The starting design is a 114-residue nanobody, modelled with its three CDR loops and part of its framework against the helices and loops of a dynein light chain from Papaver (possibly just one domain).

Target sequence: MDKTATDTTTAAKATKIKRTSSSEVMKLATLAVELNITVRSSNMHVTMQEKAFIFTRKLLTVNKSNTKNTKPTPTQIALAIKKEFDASYGPAWHCIVGKSFGSFVTHSPGGFLYFSIDNLYLLLFKTEVQPVIQ

Starting nanobody: QVQLVETGGGLVQPGGSLRLSCTASGFTVNDHVMTWYRQAPGKQRELVAVIWPGDGSTNYTDSVRGRFTISRDNTKNMVYLQMNSLKPEDTAVYYCNVFGRDSWGQGTQVTVSS

In silico complex, binder last:
């Protein structure tokens, strides 16, 4: 009875599945490092996190080539991200941006990302919106 | 359906002026970061001007600062690019877009004759 071969085959399959999942996670982690992003807490699909990282960096660097442009304000960044996520994934997204804040929120499953980029912190989360019917 | 239509391009002499218009439908321009880009023959598309939602703060690439003005009219749902003191190097196709979108209209041609 070849337990070693069976264990190797099982380990190879587990390694392959783990490497595929690890490859997606490593791609996201590599992107975060490249964009100077630190993920503080997340309950969000990898593709959505990737969108948040890329879109936020683009917002922050929209005027990079210009020495006289002002940086976007935290409110401008928050509004732009919230609108982009509503358009891409449906409402209702919320975004808080600042250098320092305390927070505690309830969010929809898969709809939570807390990260920093440069010296800025971003809290992005989804809630379920219900019409008020009177 | 989201749509953006650029108009107002044409042939103009150096030192002249043009006003480009961007008519938006299917969304509210004041809810988005609105942009003008341009693409000269053989060059990459480059950002020209930005207007931010809410307070309407604006930013420009260095080569157009002080000559071009981006603005919006929320009642007409339009974005404008006023181009003054035009130079031959401003010759390009100009595009209006929502920031972060990879879908482009036909644009409007601006030609500054030397």
């Amino acid at each position: 009875m070849d337990k070693t071969a069976t264990d190797t085959t099982t380990a190879a399959k587990a390694t392959k599945i783990k490497r595929t999942s690890s490859s997606e996670v490593m791609k996201l982690a590599t992107l975060a490092v490249e964009l100077n992003i630190t993920v503080r807490s997340s309950n969000m699909h990898v593709t959505m996190q990737e969108k948040a990282f890329i879109f936020t960096r683009k917002l922050l660097t929209v005027n990079k080539s210009n020495t006289k442009n002002t940086k976007p304000t935290p409110t401008q960044i928050a509004l732009a991200i919230k609108k982009e996520f509503d358009a891409s994934y449906g409402p209702a997204w919320h975004c808080i941006v600042g250098k320092s804040f305390g927070s505690f929120v309830t969010h929809s499953p898969g709809g939570f990302l807390y990260f920093s980029i440069d010296n800025l912190y971003l809290l992005l989360f989804k809630t379920e919106v219900q019409p008020v019917i009177q | 359906q989201v749509q953006l239509v650029e108009t107002g391009g044409g042939l103009v002499q150096p030192g002249g002026s043009l006003r480009l218009s961007c008519t938006a439908s299917g969304f509210t321009v004041n809810d988005h970061v609105m942009t003008w880009y341009r693409q000269a023959p053989g060059k990459q598309r480059e950002l020209v001007a930005v207007i931010w939602p809410g307070d309407g703060s604006t930013n420009y690439t260095d080569s157009v600062r002080g000559r071009f003005t981006i603005s919006r009219d929320n009642t007409k749902n339009m974005v404008y690019l006023q181009m003054n003191s035009l130079k031959p190097e401003d010759t390009a196709v100009y595009y209006c877009n929502v920031f972060g979108r990879d879908s482009w209209g036909q644009g409007t041609q601006v030609t500054v004759s030397s």

Every structure and outcome here comes from computational prediction of the interface, not from measurement. Numbering is sequential along each chain.

In CDR1, Asp31 forms a salt bridge with the target's Lys83. In CDR2, Trp52 lies against target residues Leu59, Val62, Pro72 and Gln76, while Asp55 and Ser57 hydrogen-bond to Gln76, and Asn59 to the target's Asn63. In CDR3, Phe99 meets the target's Phe55, Lys58, Leu59 and Val62. Each variant changes the nanobody and is compared with the reference, the best design so far.

What happens with phenylalanine in place of His32 and aspartate in place of Asn59? The variant is a better predicted binder and becomes the reference. His32 only grazed the target's Lys83, whereas phenylalanine rests against both Lys83 and Ala87. Asp59 trades a hydrogen bond to the target's Asn63 for bonds to the backbone of loop residues Lys64 and Ser65, a natural role for a carboxylate. Trp52 now bonds to Asn63. Either change, or both, could explain the gain.

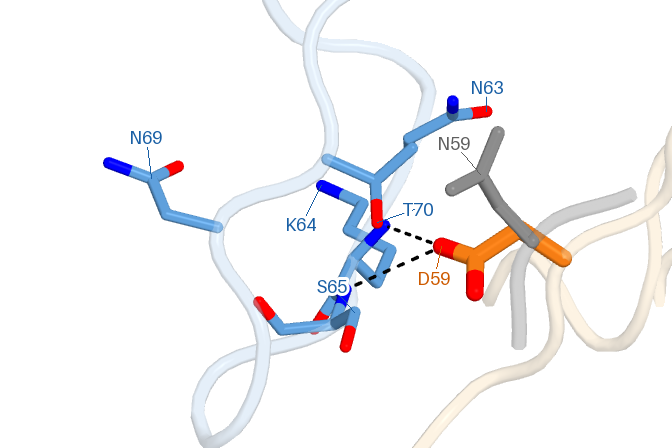
Aspartate in place of Asn59 near target Asn63, Lys64 and Ser65, with the old side chain gray, the new one orange and target residues blue. These views use one predicted model apiece and draw its polar contacts as dashes; some don't hold up in repeat predictions, and the text doesn't count them.

How does valine in place of Ser57 fare? Predicted binding is about the same, so the reference stays. Valine cannot make serine's hydrogen bond and hardly reaches the target's Gln76. The nanobody's Trp52 loses its bond to target Asn63 as Asp59 gains one, and Val50 and Trp52 leave target Val62. Serine's bond appears dispensable.

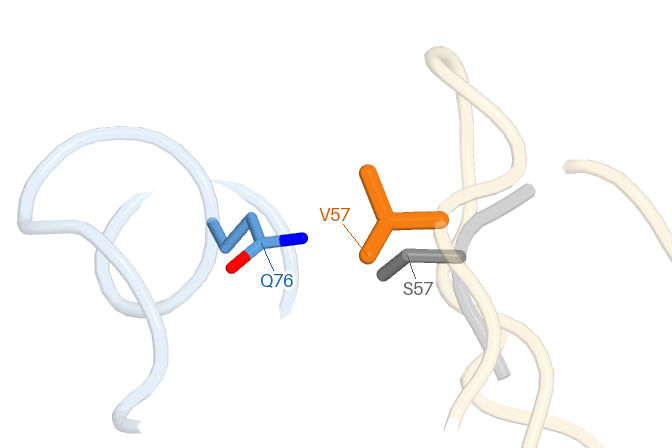
Valine in place of Ser57, beside target Gln76.

What about phenylalanine in place of Trp52? This is a far poorer predicted binder. Tryptophan spanned the target's Leu59, Val62, Pro72 and Gln76 and hydrogen-bonded to Asn63; with phenylalanine, the nanobody cannot be placed reliably. The smaller ring has no hydrogen-bond donor and probably covers too little surface.

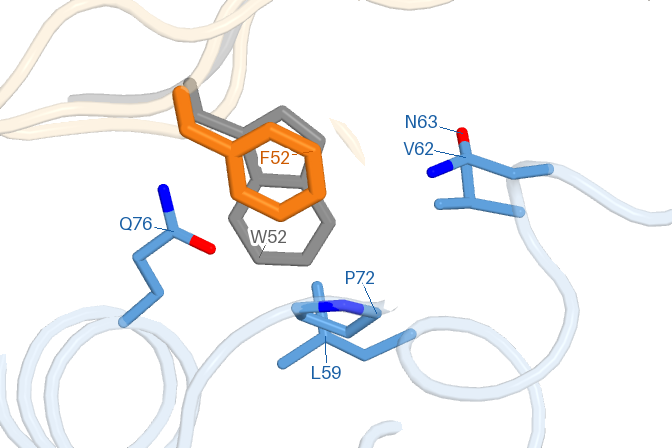
Phenylalanine in place of Trp52, among target Leu59, Val62, Asn63, Pro72 and Gln76.

What follows from histidine in place of Phe32 and methionine in place of Arg101, in CDR3? The modelled interface deteriorates sharply. Histidine gives up the ring's seat on target Lys83 and Ala87, only brushing Glu84 and Ala87. Uncharged methionine loses arginine's salt bridge to Glu84 and finds no lasting partner. The nanobody repositions, gaining contacts at target Ala80 and Thr67 but losing hydrogen bonds to Asn63 and Gln76. The two changes' effects cannot be separated.

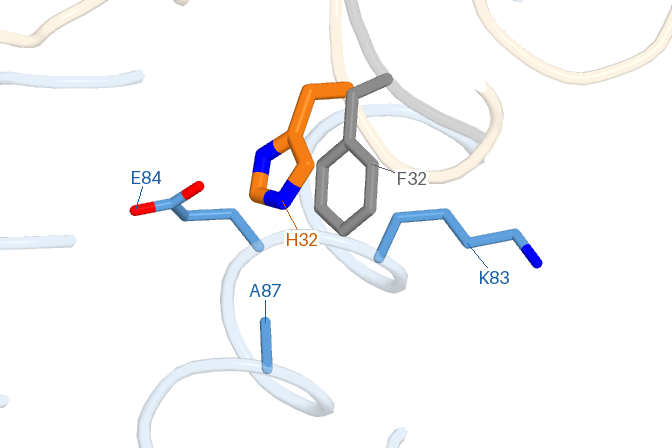
Histidine in place of Phe32, near target Lys83, Glu84 and Ala87.

How does leucine in place of Ser57 compare? It is expected to give a stronger binder, and it joins the reference. Serine's hydrogen bond to target Gln76 gives way to nonpolar contact with both Pro72 and Gln76, and the nanobody's Trp52 also reaches target Ile77. Leucine's extra length plausibly lets it cover surface that valine missed.

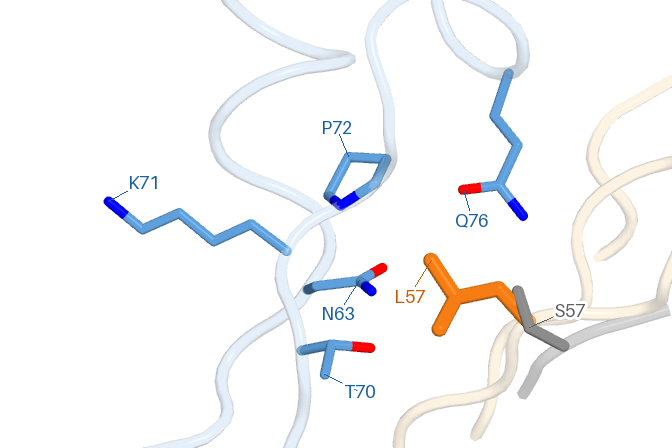
Leucine in place of Ser57, near target Thr70, Pro72 and Gln76.

What comes of tyrosine in place of Phe32 with leucine in place of Val33? A much weaker binder is expected. Tyrosine keeps contact with the target's Lys83 but loses Ala87. Position 33 stays marginal, skimming target Leu59 and Val62 instead of Leu59 and Ala80, and the nanobody's Val50 leaves Val62. Either the added hydroxyl or the added bulk may disturb the fit.

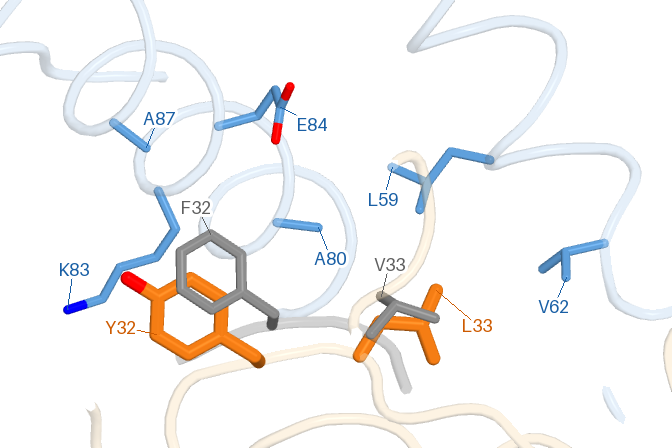
Tyrosine in place of Phe32 and leucine in place of Val33, near target Leu59, Val62, Lys83 and Ala87.

Does glutamate in place of Asp59 make a difference? Yes, the modelled interface deteriorates greatly. Glutamate touches and hydrogen-bonds to the target's Asn63, but aspartate's bonds to the backbone of Lys64 and Ser65 are gone. The charge is unchanged, so the extra methylene probably carries the carboxylate out of register with the loop.

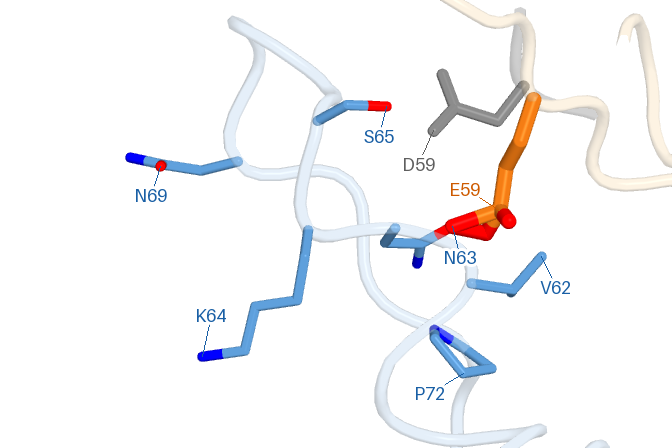
Glutamate in place of Asp59, beside target Asn63, Lys64 and Ser65.

What about glutamine in place of Leu57 and alanine in place of Arg101? Predicted binding is far weaker. No dependable arrangement of the complex emerges, so the new contacts are unknown. The changes remove both a nonpolar side chain from target Pro72 and Gln76 and the charge that paired with Glu84, and either could matter.

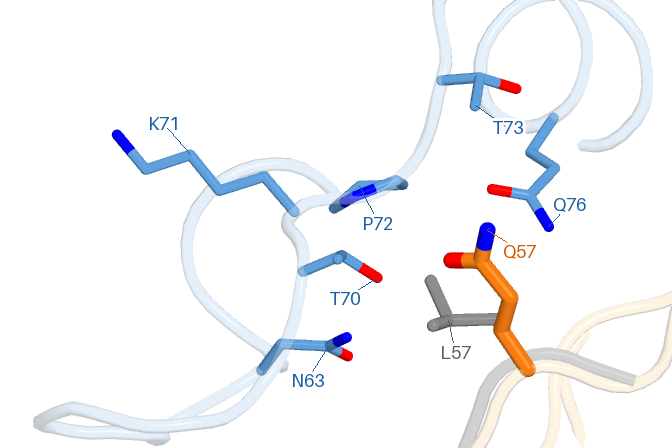
Glutamine in place of Leu57, overlaid on the reference's pose near target Pro72 and Gln76.

What is the effect of glutamate in place of Asp31 and tyrosine in place of Asp55? The result is a poorer predicted binder. Glutamate still lies against the target's Lys83, but the salt bridge disappears despite the conserved charge. Position 55 holds no consistent contact before or after, and the nanobody's Leu57 slips off target Gln76. The lost bridge is a plausible cause, though tyrosine may contribute.

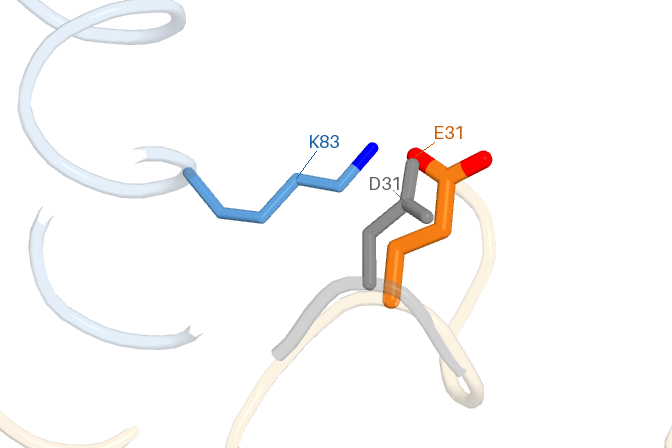
Glutamate in place of Asp31, beside target Lys83.

How do lysine in place of Thr58 and leucine in place of Phe99 fare? The modelled interface improves, and both changes enter the reference. Threonine brushed the target's Asn63; lysine brushes Asn63 and Thr70. Leucine keeps phenylalanine's contacts with the target's Lys58, Leu59 and Val62 but drops Phe55. These contacts do not readily explain the gain, and neither change can be credited alone.

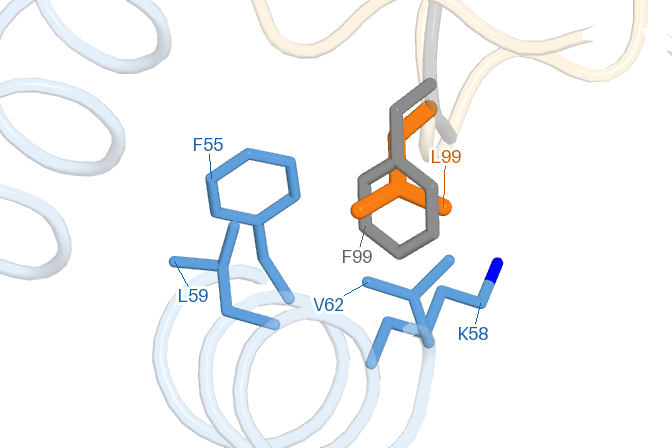
Leucine in place of Phe99, facing target Phe55, Lys58, Leu59 and Val62.

What happens with glycine in place of Leu57? The variant is about as good a predicted binder, and the reference keeps leucine. Leucine's contacts, now target Thr70, Pro72 and Gln76, vanish, and the nanobody settles differently. Its Phe32 leaves target Lys83 and its Trp52 loses Val62 and the bond to Asn63, while its Leu47, Asp59 and Tyr60 backbone make new contacts with Asn63. That rearrangement may offset the missing side chain.

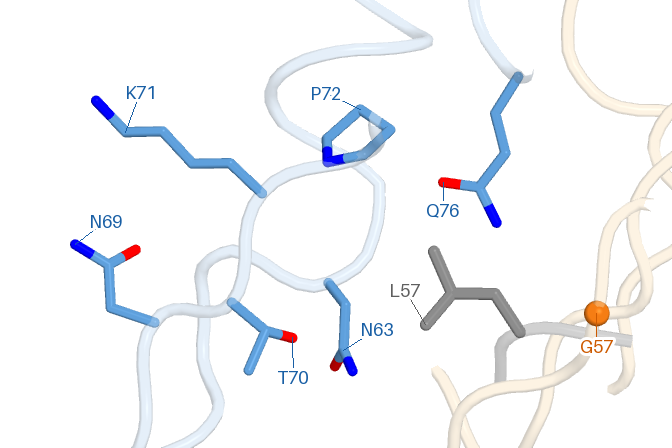
Glycine in place of Leu57, near target Thr70, Pro72 and Gln76.

And threonine in place of Leu57? This variant is expected to be a weaker binder. Threonine keeps contact with target Thr70 and hydrogen-bonds to Gln76, but no longer covers Pro72. In this pose, a hydrogen bond seems a poor exchange for leucine's broader nonpolar contact.

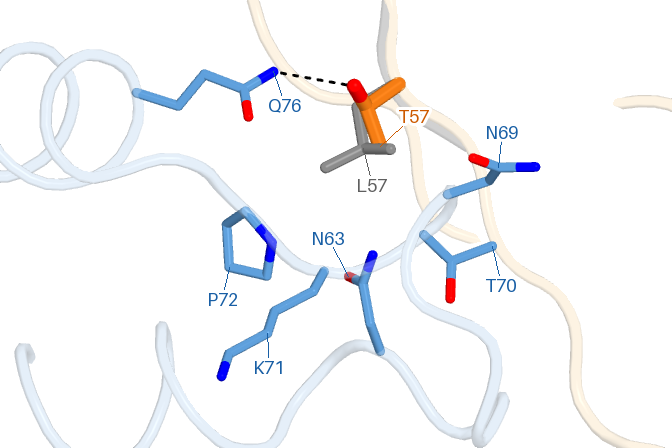
Threonine in place of Leu57, near target Thr70, Pro72 and Gln76.

What results from phenylalanine in place of Leu57 and glycine in place of the nanobody's Lys58? The modelled interface deteriorates. Of leucine's three target partners, the ring keeps only Thr70, and glycine loses lysine's light contacts. The nanobody's Trp52 also leaves target Ile77, and its Asp59 leaves Thr70. The rigid ring may fit badly, or glycine may loosen CDR2.

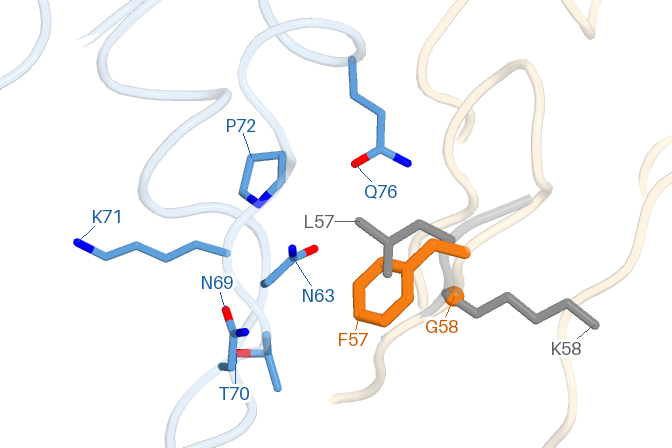
Phenylalanine in place of Leu57 and glycine in place of Lys58, near target Asn63, Thr70, Pro72 and Gln76.

How about isoleucine in place of both Asp31 and Val33? The variant is a much poorer predicted binder, with no trustworthy placement on the target. Isoleucine cannot reproduce aspartate's salt bridge to target Lys83, and it adds bulk where valine lightly touched Leu59 and Ala80. Either might unseat CDR1.

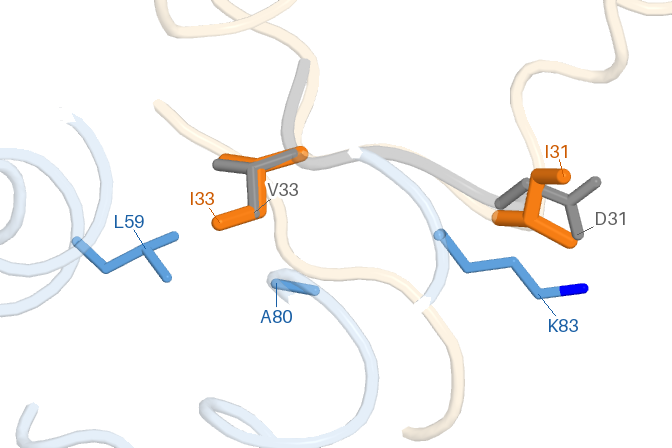
Isoleucine in place of Asp31 and Val33, overlaid on the reference's pose near target Leu59, Ala80 and Lys83.

What does methionine in place of Trp52 do? A far weaker binder is expected. As with phenylalanine, no convincing complex forms in the model. A flexible nonpolar chain apparently cannot replace the broad indole, which covered target Leu59, Val62, Pro72, Gln76 and Ile77 while bonding to Asn63.

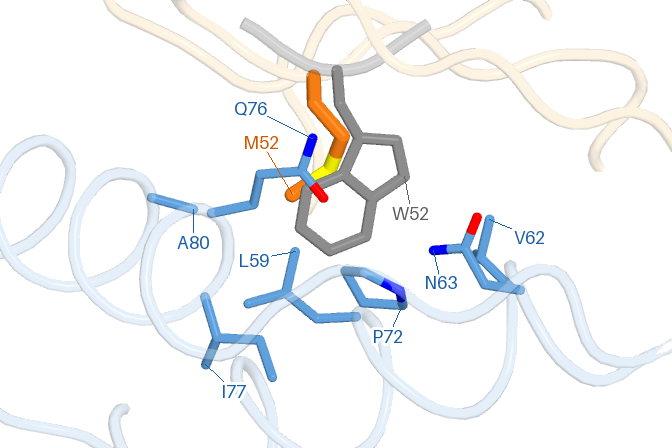
Methionine in place of Trp52, among target Leu59, Val62, Asn63, Pro72, Gln76 and Ile77.

What about glutamine in place of Asp31? It makes a poorer predicted binder. The neutral amide still rests on the target's Lys83 but cannot form a salt bridge. This change stands alone, so it supports the value of aspartate here; alongside the glutamate variant, it suggests that both charge and length matter.

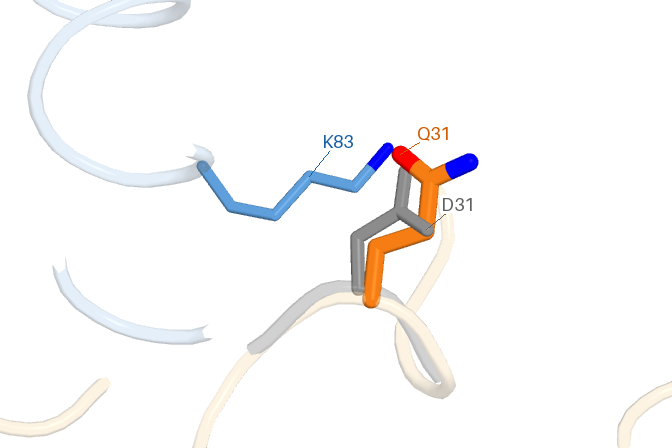
Glutamine in place of Asp31, beside target Lys83.

The best design overall carries Phe32, Leu57, Lys58, Asp59 and Leu99. It is a far better predicted binder than the start, and its interface is modelled with confidence.

Final nanobody: QVQLVETGGGLVQPGGSLRLSCTASGFTVNDFVMTWYRQAPGKQRELVAVIWPGDGLKDYTDSVRGRFTISRDNTKNMVYLQMNSLKPEDTAVYYCNVLGRDSWGQGTQVTVSS

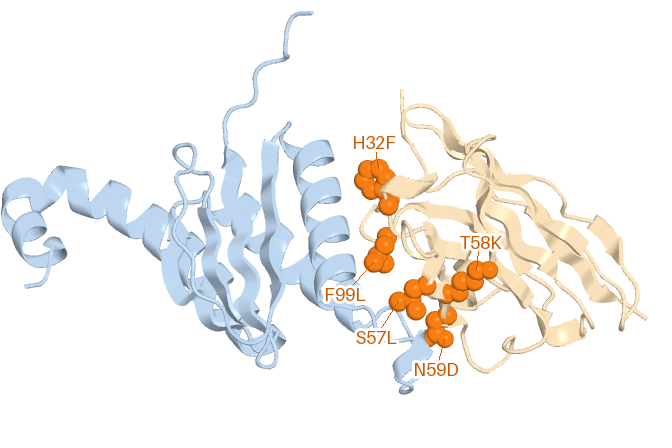
The final complex, with the target pale blue, the nanobody pale orange and side chains that differ from the start as orange spheres.

For this target, the predictions favor tryptophan at nanobody position 52, covering the surface around target Leu59, Val62 and Pro72 and bonding to Asn63. They favor short acidic side chains on either side: Asp31 for the target's Lys83, and Asp59 for the backbone of its Lys64 and Ser65. Leucine suits position 57, over target Thr70, Pro72 and Gln76, although glycine does about as well in another pose.

Evidence from paired changes, which is less certain, supports the nanobody's Phe32 against target Lys83 and Ala87, its Arg101 opposite Glu84, and its Leu99 on the helix bearing Leu59, accompanied by its own Lys58. On the nanobody, the predictions argue against shrinking Trp52, lengthening either key aspartate, neutralizing Asp31 or exchanging Leu57 for a small polar residue, and more tentatively against removing Arg101's charge or enlarging Val33.